The surface this binder covers on the ribonuclease P protein component from Actinomycetota spans one side of a helix, the neighboring strands and the loops around them. It offers hydrophobic side chains to rest against, exposed backbone for hydrogen bonds, and charged residues at its edges. The binder is a 65-residue minibinder that meets it with two helices.

Target sequence: MSDAASGATASVSACGLGPDAPSSRLVVARAVAASPRRAAPYTSLRRSSDIGMVRRIGIRRRVGGITTFVATGEPGLPRVAFVAGRAAGSAVRRNRAKRRMREAVRRAPLREGYDYVVTADGSVSEAPFATVVAWVQAALAEE

Starting binder sequence: SRRRRFLREMFGNFLRAIEEMLREGEDKELLLRLGFRILRNMDRFGFDDRRIERRVERFIRRVRQ

Predicted structure:
């Protein structure tokens, strides 16, 4: 198994490695045998200038209440930002939308070397969670 | 291939965006970094497209003048 998450919770889903994602970061421990269910790890895209740049240069896709922006970034783990602006509603609803997007993204195959911005409108805090997962999966698909 | 089409769309969009930034008077040092970032990422992803490469090189020349 190519999963490197030794001792981590196992995943029964397909590995989170994306199609051309280099496995250099994930081909880490040769003796590690764990096969976790979870998608490949990612780090936070935190700087506002980086987030703004991805929104400006990235490929925009909208599915349901989710809009994603995807751009090539630096080598290594994918970086992700979750954004819920005023269109997503009150502060409570925005926080709920962010949590739901984080959970949905954990099931998505993010690709190494890419930066992602995942945004929500007001429907994301209200829709069934399975619907939000489907929106995120479709919005992050290459096709 | 679908991946080649995706990368072409991505780098094309990136280039259009920085060309617009140049027209808006964005900082030249930032624009140079972005232009070289396109070339570096094209190489890293194995994406070889001579038309896009020439446009990026022309962009870099414009910024330097």
């Amino acid at each position: 198994m190519s999963d490197a998450a030794s001792g981590a919770t196992a995943s029964v889903s397909a590995c989170g490695l994306g199609p051309d994602a280099p496995s250099s970061r994930l081909v880490v421990a040769r003796a590690v045998a764990a096969s976790p269910r979870r998608a490949a790890p990612y780090t936070s895209l935190r700087r506002s200038s980086d987030i703004g740049m991805v929104r400006r240069i990235g490929i925009r896709r909208r599915v349901g209440g989710i809009t994603t922006f995807v751009a090539t970034g630096e080598p290594g783990l994918p970086r992700v930002a979750f954004v819920a602006g005023r269109a997503a509603g009150s502060a409570v609803r925005r926080n709920r939308a962010k949590r739901r997007m984080r959970e949905a993204v954990r099931r998505a195959p993010l690709r190494e070397g890419y930066d992602y911005v995942v945004t929500a409108d007001g429907s994301v805090s209200e829709a069934p969670f399975a619907t939000v997962v489907a929106w995120v999966q479709a919005a992050l698909a290459e096709e | 291939s679908r991946r080649r089409r995706f990368l072409r769309e991505m780098f094309g969009n990136f280039l259009r965006a920085i060309e617009e930034m140049l027209r808006e008077g964005e900082d030249k040092e930032l624009l140079l970094r972005l232009g070289f970032r396109i070339l570096r990422n094209m190489d890293r992803f194995g994406f070889d497209d001579r038309r896009i490469e020439r446009r990026v090189e022309r962009f870099i020349r414009r910024v330097r003048q």

All structures and outcomes here are computed, so each verdict reflects a modelled interface and not a measurement.

In the starting model, binder helix 1 lays F6, M10, F11 and F14 across a patch that includes target I57, I59, T72 and Y114. Helix 2 reaches target M53 and the stretch around T72. Each step alters the baseline, meaning the best design so far. Binder residues discussed here are numbered 45 or lower, and target residues 53 or higher.

Is N13->D + E20->R a good idea or a bad idea for binding? A bad idea: predicted binding drops sharply. In the baseline, N13 on helix 1 hydrogen-bonds to the backbone of target I57 and G58, while E20 only grazes target R56. The variant cannot be placed reliably on the target. Aspartate lacks asparagine's hydrogen-bond donor, and arginine would bring positive charge near R56, so either substitution could be responsible.

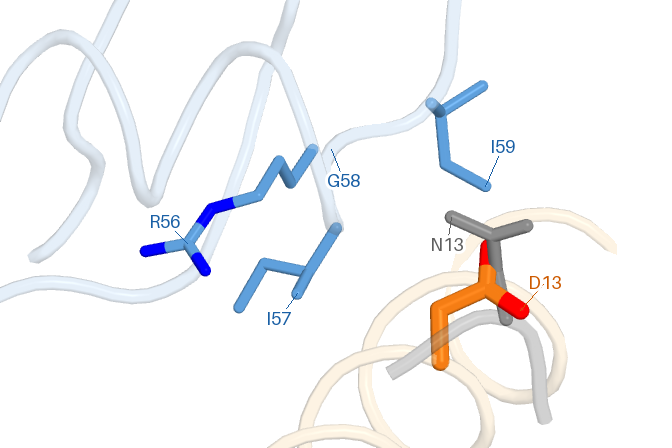
N13->D beside target R56, I57, G58 and I59, with the old side chain in gray, the new one in orange and target residues in blue. Here and below, any dashes link polar atoms that lie close in one sampled model; the text follows the consensus of the predictions, so the two can differ.

Is the binder improved by N13->Y + R44->E? It appears not; modelled binding is far worse, and no dependable binding arrangement emerges. Tyrosine is probably too long to reproduce the backbone bonds of N13. On helix 2, R44 bonds to the backbone of target G73 and lies against P75, and glutamate cannot donate that bond. The two effects cannot be separated.

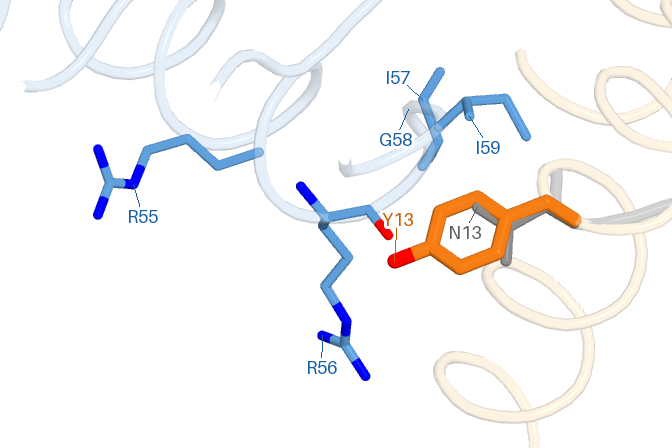
N13->Y near target I57, G58 and I59, with the variant laid onto the earlier design's pose.

Is the effect of F6->L + A17->G on affinity positive, negative, or null? Strongly negative, by prediction. Both sites are on helix 1, where F6 rests against target Y114 and A17 against target I57. The variant's position is too uncertain to assign contacts. Leucine gives up the aromatic ring, while glycine removes a methyl group and tends to loosen helices, and either may contribute. The starting design remains the baseline.

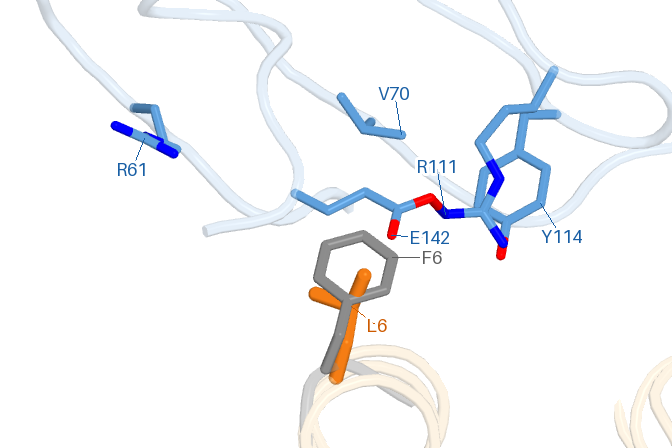
F6->L among target R61, V70, R111, Y114 and E142.

What about E9->R + A17->S, good or bad for binding? Good: predicted affinity rises. R9 keeps the contact that E9 makes with target I59 and adds a salt bridge to target E143. S17 stays against target I57, and its hydroxyl adds a hydrogen bond to the backbone of R56. Each offers a plausible gain, though neither is tested alone. Both enter the baseline.

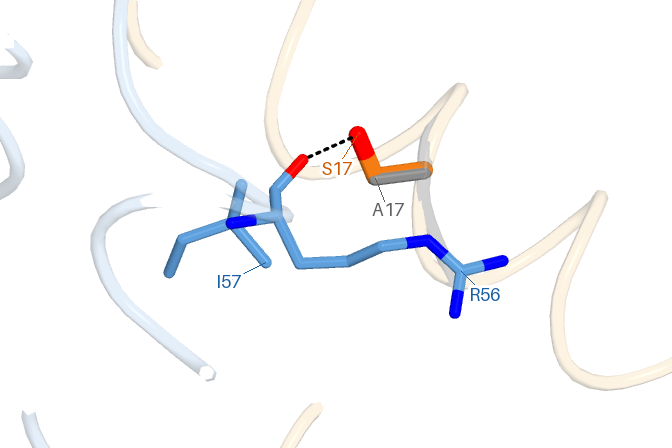
A17->S beside target R56 and I57, with the old binder laid onto the new pose.

Does M10->L improve the binder? It appears so; computed binding strengthens. On helix 1, the baseline's M10 touches target V70, A71, T72 and Y114. Leucine keeps T72 and Y114 and trades the others for I59. Its branched, less flexible side chain may settle into this hydrophobic patch at a lower cost in lost motion. L10 is carried forward.

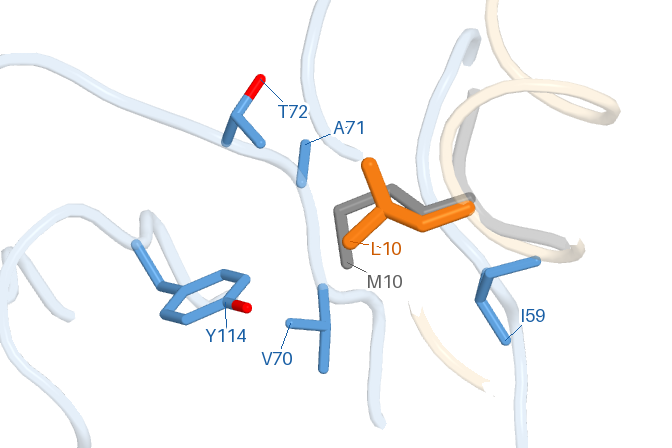
M10->L with target I59, V70, A71, T72 and Y114.

Does R37->G have a positive, negative, or null effect on affinity? A large negative one, in the model. R37 reaches from helix 2 to hydrogen-bond with the backbone of target T72, and without it the binder has no well-defined placement. Glycine cannot make that side-chain bond and may also destabilize the helix. The baseline keeps R37.

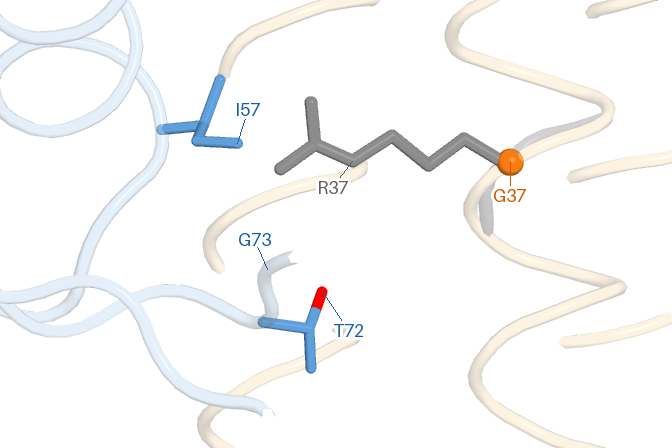
R37->G near target I57, T72 and G73, with the variant laid onto the earlier design's pose.

Would E24->D + F45->Y be a good or a bad idea? Bad; expected binding falls steeply, and the model no longer settles on a trustworthy complex. In the baseline, E24 on helix 1 forms a salt bridge with target R56, and F45 on helix 2 nestles against target T72, G113 and Y114. The shorter aspartate may fall short of R56, or the tyrosine hydroxyl may be hard to accommodate. Neither is kept.

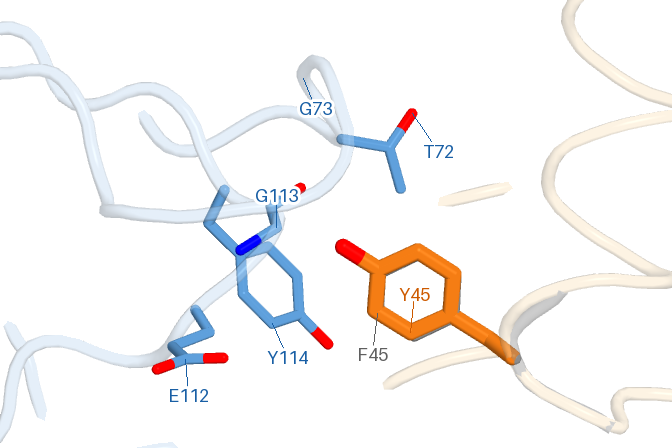
F45->Y near target T72, G113 and Y114, with the variant laid onto the earlier design's pose.

Is the design improved by N41->D? It appears so, as predicted binding is stronger. At this helix 2 position, both residues touch target T72 and hydrogen-bond to it, so the contacts do not explain the gain. One possibility is that a carboxylate accepts a stronger hydrogen bond than an amide of the same size. D41 joins the baseline.

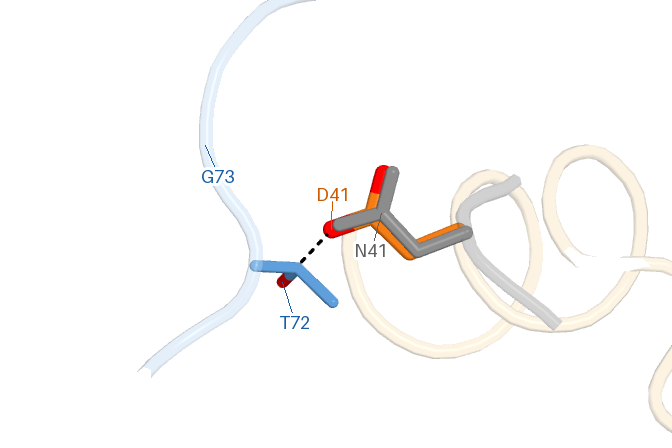
N41->D beside target T72 and G73.

Is the effect of R8->K positive, negative, or null? Null: computed affinity is about the same. Neither residue makes lasting contact with the target from this spot on helix 1, and the positive charge is preserved, which probably explains the indifference. R8 stays.

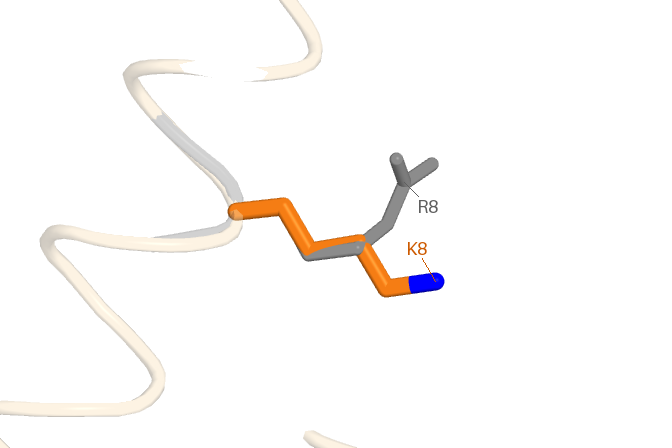
R8->K, with the old binder laid onto the new pose and no target residue close enough to draw.

Good idea or bad idea: F45->W? Bad idea; predicted binding drops. Tryptophan keeps the contacts with target T72, G113 and Y114 and adds a hydrogen bond to Y114. Elsewhere, binder E26 pairs with target R56 and binder L30 meets target M53. However, binder R44 loses its bond to the G73 backbone, and binder R3 comes near the like-charged target R111. The larger ring may shift the binder at a cost that outweighs the new contacts, and F45 is retained.

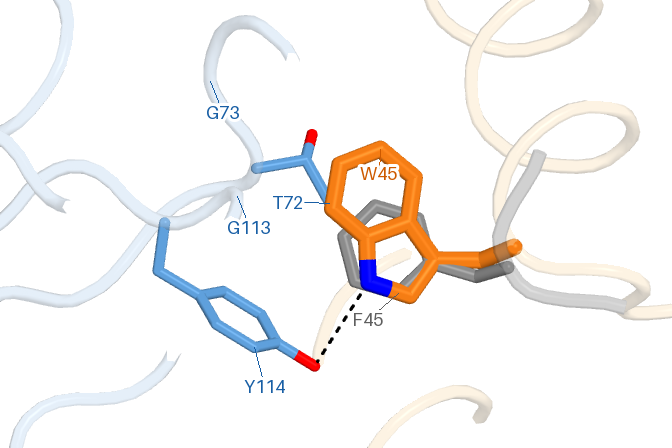
F45->W with target T72, G73, G113 and Y114.

Does E20->M + D41->S make a better binder? It appears not; modelled binding worsens. In the current baseline E20 forms a salt bridge with target R56, whereas methionine finds no stable partner. S41 still touches target T72 but loses the hydrogen bond. Either loss could matter, and new contacts from binder E26 to R56 and binder L30 to M53 evidently do not compensate. The baseline stands.

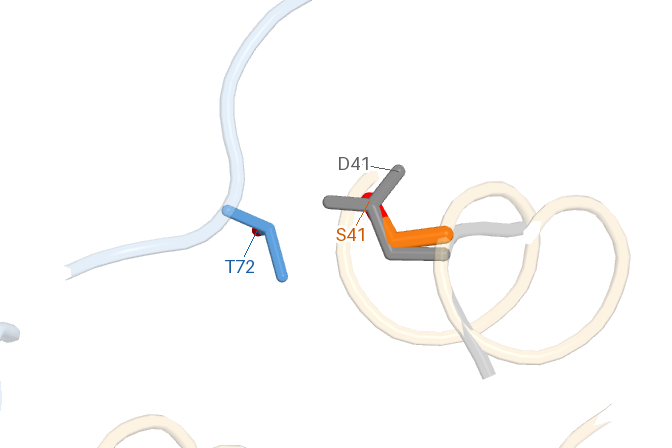
D41->S beside target T72.

Positive, negative, or null for affinity: F6->T + L7->Y? Negative, by a wide predicted margin. F6 lies against target I59 and Y114, but the smaller threonine only skims Y114 and E142. Position 7 just brushes Y114 as either leucine or tyrosine, so the new ring does not replace the old one. Binder N13 gains contact with I59 and E26 with R56, yet the pair is discarded. Both steps that remove F6 fare very poorly, which suggests its ring matters, although neither isolates it.

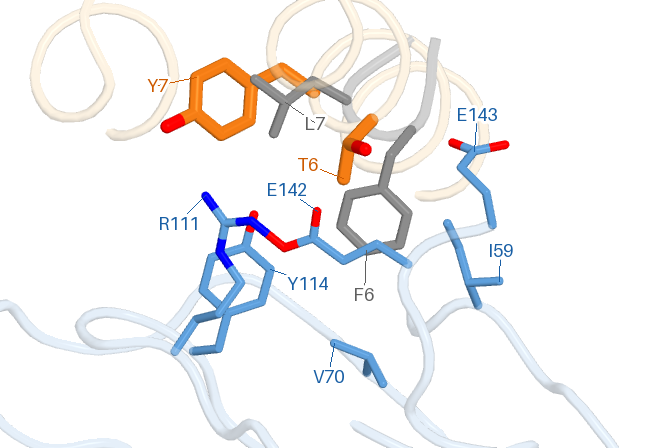
F6->T + L7->Y near target I59, Y114 and E142.

Is R37->Y good or bad for binding? Bad: the computed affinity falls. The hydrogen bond to the backbone of target T72 disappears, and tyrosine makes no persistent contact in its place. Together with the glycine result, this suggests that arginine's long reach and donor groups matter. The milder loss here may reflect tyrosine supporting a helix better than glycine does. R37 again stays.

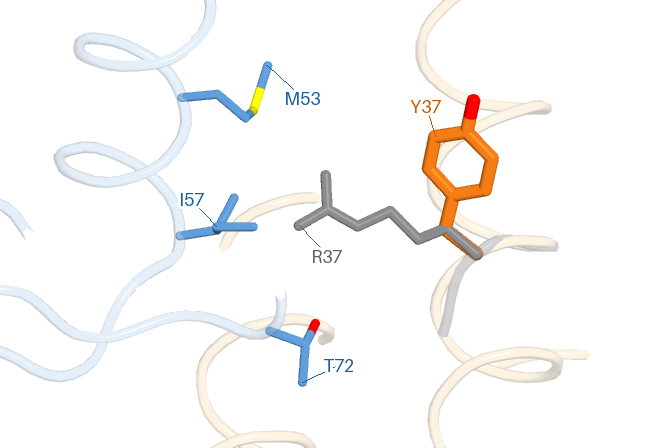
R37->Y near target M53, I57 and T72.

Is the binder improved by E20->D? It appears not; predicted binding hardly changes. The shorter acid loses the salt bridge to target R56, but binder E26 forms one, perhaps filling the same role. The E20 bridge thus looks replaceable, which hints, without proving it, that D41->S drives the loss seen alongside E20->M. The baseline keeps E20.

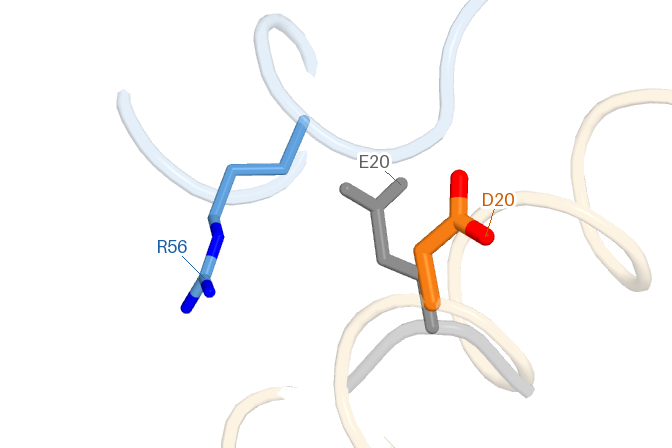
E20->D beside target R56.

Is the effect of L10->D on affinity positive, negative, or null? Heavily negative in the prediction. Aspartate still touches target I59 and Y114, and even gains a salt bridge to R111 and a hydrogen bond to Y114, but it leaves T72. Binder F6 loses both I59 and Y114, and N13 loses its bond to the I57 backbone, although N13 and F14 pick up other contacts. A charge in this hydrophobic patch probably pays to shed its water and disturbs the seating of helix 1. L10 remains.

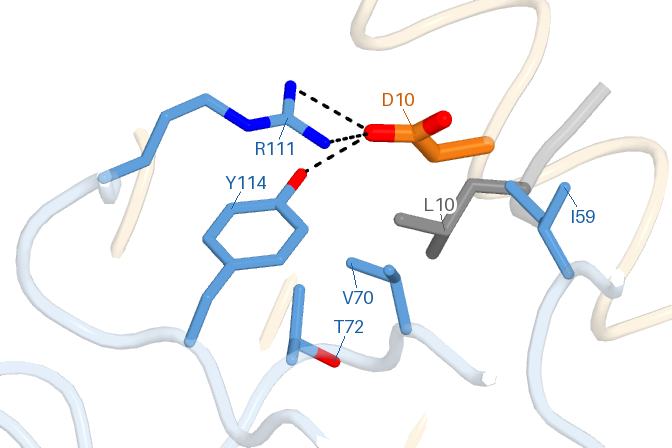
L10->D with target I59, V70, T72, R111 and Y114.

And L10->F, good idea or bad? Neither, really; expected binding holds steady. Phenylalanine keeps target I59 and T72, gives up Y114 and spreads onto I57, G58 and A71, while binder S17 loses its contact with I57. The site seems to accept hydrophobic side chains of different shapes, with no reward for a wider footprint alone. Leucine stays in the baseline.

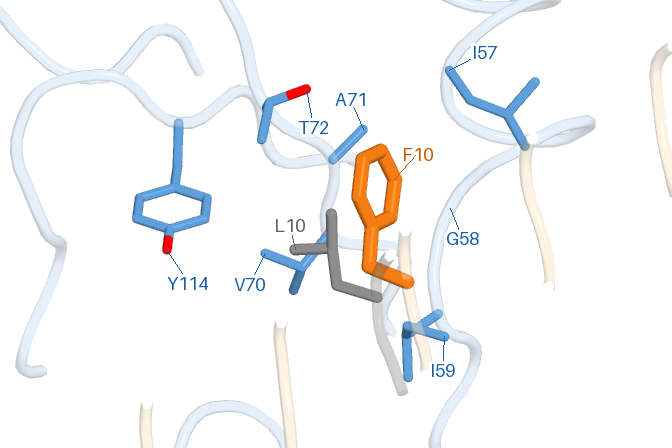
L10->F among target I57, G58, I59, A71, T72 and Y114.

Does F14->Y improve the design? It appears not; binding weakens in the model. Both rings lean from helix 1 onto target I57, and the variant adds a salt bridge between binder E26 and target R56, so the contacts leave the loss unexplained. The added hydroxyl may be poorly suited to these nonpolar surroundings. F14 is kept.

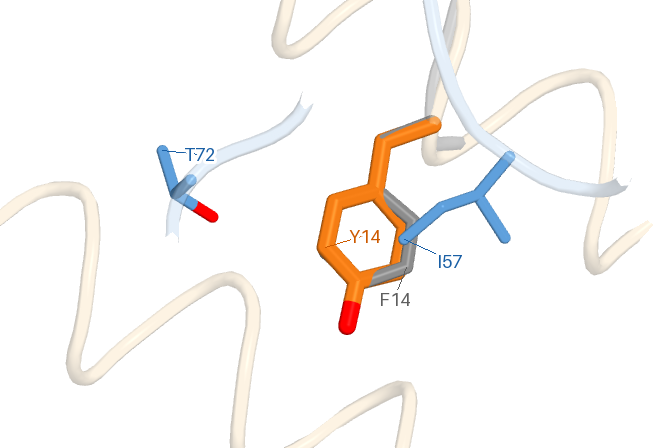
F14->Y near target I57 and T72, with the old binder laid onto the new pose.

Is L34->F positive, negative, or null for affinity? Negative, as computed. Either side chain reaches target M53 from helix 2. The differences appear on helix 1, where F6 loses target I59, N13 gains it and L10 gains target A71. The bulkier ring may nudge the helices into a less favorable fit, and the substitution is not adopted.

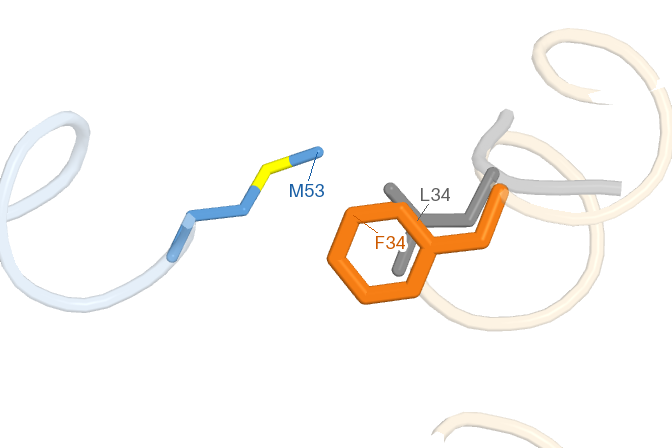
L34->F beside target M53.

The best design overall carries E9->R + M10->L + A17->S + N41->D. It is predicted to bind far better than the starting design, and its interface is modelled with confidence.

Final binder sequence: SRRRRFLRRLFGNFLRSIEEMLREGEDKELLLRLGFRILRDMDRFGFDDRRIERRVERFIRRVRQ

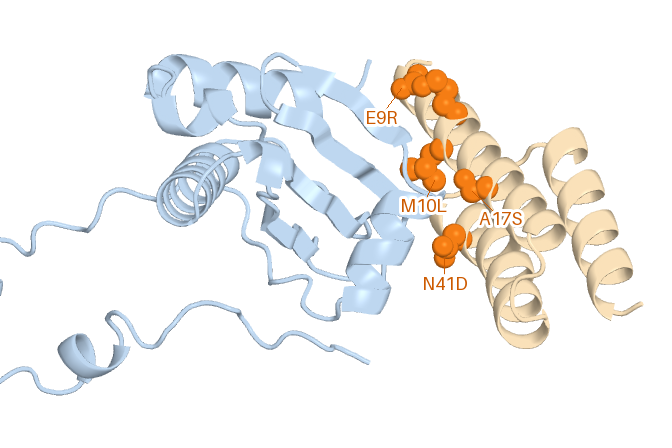
The whole final complex, with the target in pale blue, the binder in pale orange and side chains that differ from the start as orange spheres.

Against this target, the predictions favor a hydrophobic face fitted to I57, I59, T72 and Y114, supplied by binder F6, L10, F11, F14 and F45, with L34 on target M53. Position 10 does best with leucine or phenylalanine, less well with methionine and very poorly with aspartate. Phenylalanine is preferred to tyrosine at 14 and to tryptophan at 45, and leucine to phenylalanine at 34.

Around that face, they favor side chains that hydrogen-bond to exposed target backbone: binder N13 to I57 and G58, S17 to R56, R37 to T72 and R44 to G73. The evidence is most direct for R37, since the others change only in pairs. Aspartate is the preferred partner for target T72 at position 41. Binder E20 and E24 pair with target R56, though the E20 bridge appears replaceable. R9 is carried along, but its bridge to target E143 is not among the final contacts.

The models argue against putting charge in the hydrophobic patch, placing glycine at contact positions, removing backbone-binding donors and enlarging side chains at 14, 34 or 45. A new salt bridge or hydrogen bond is no assurance of better predicted binding when established contacts are lost to make it.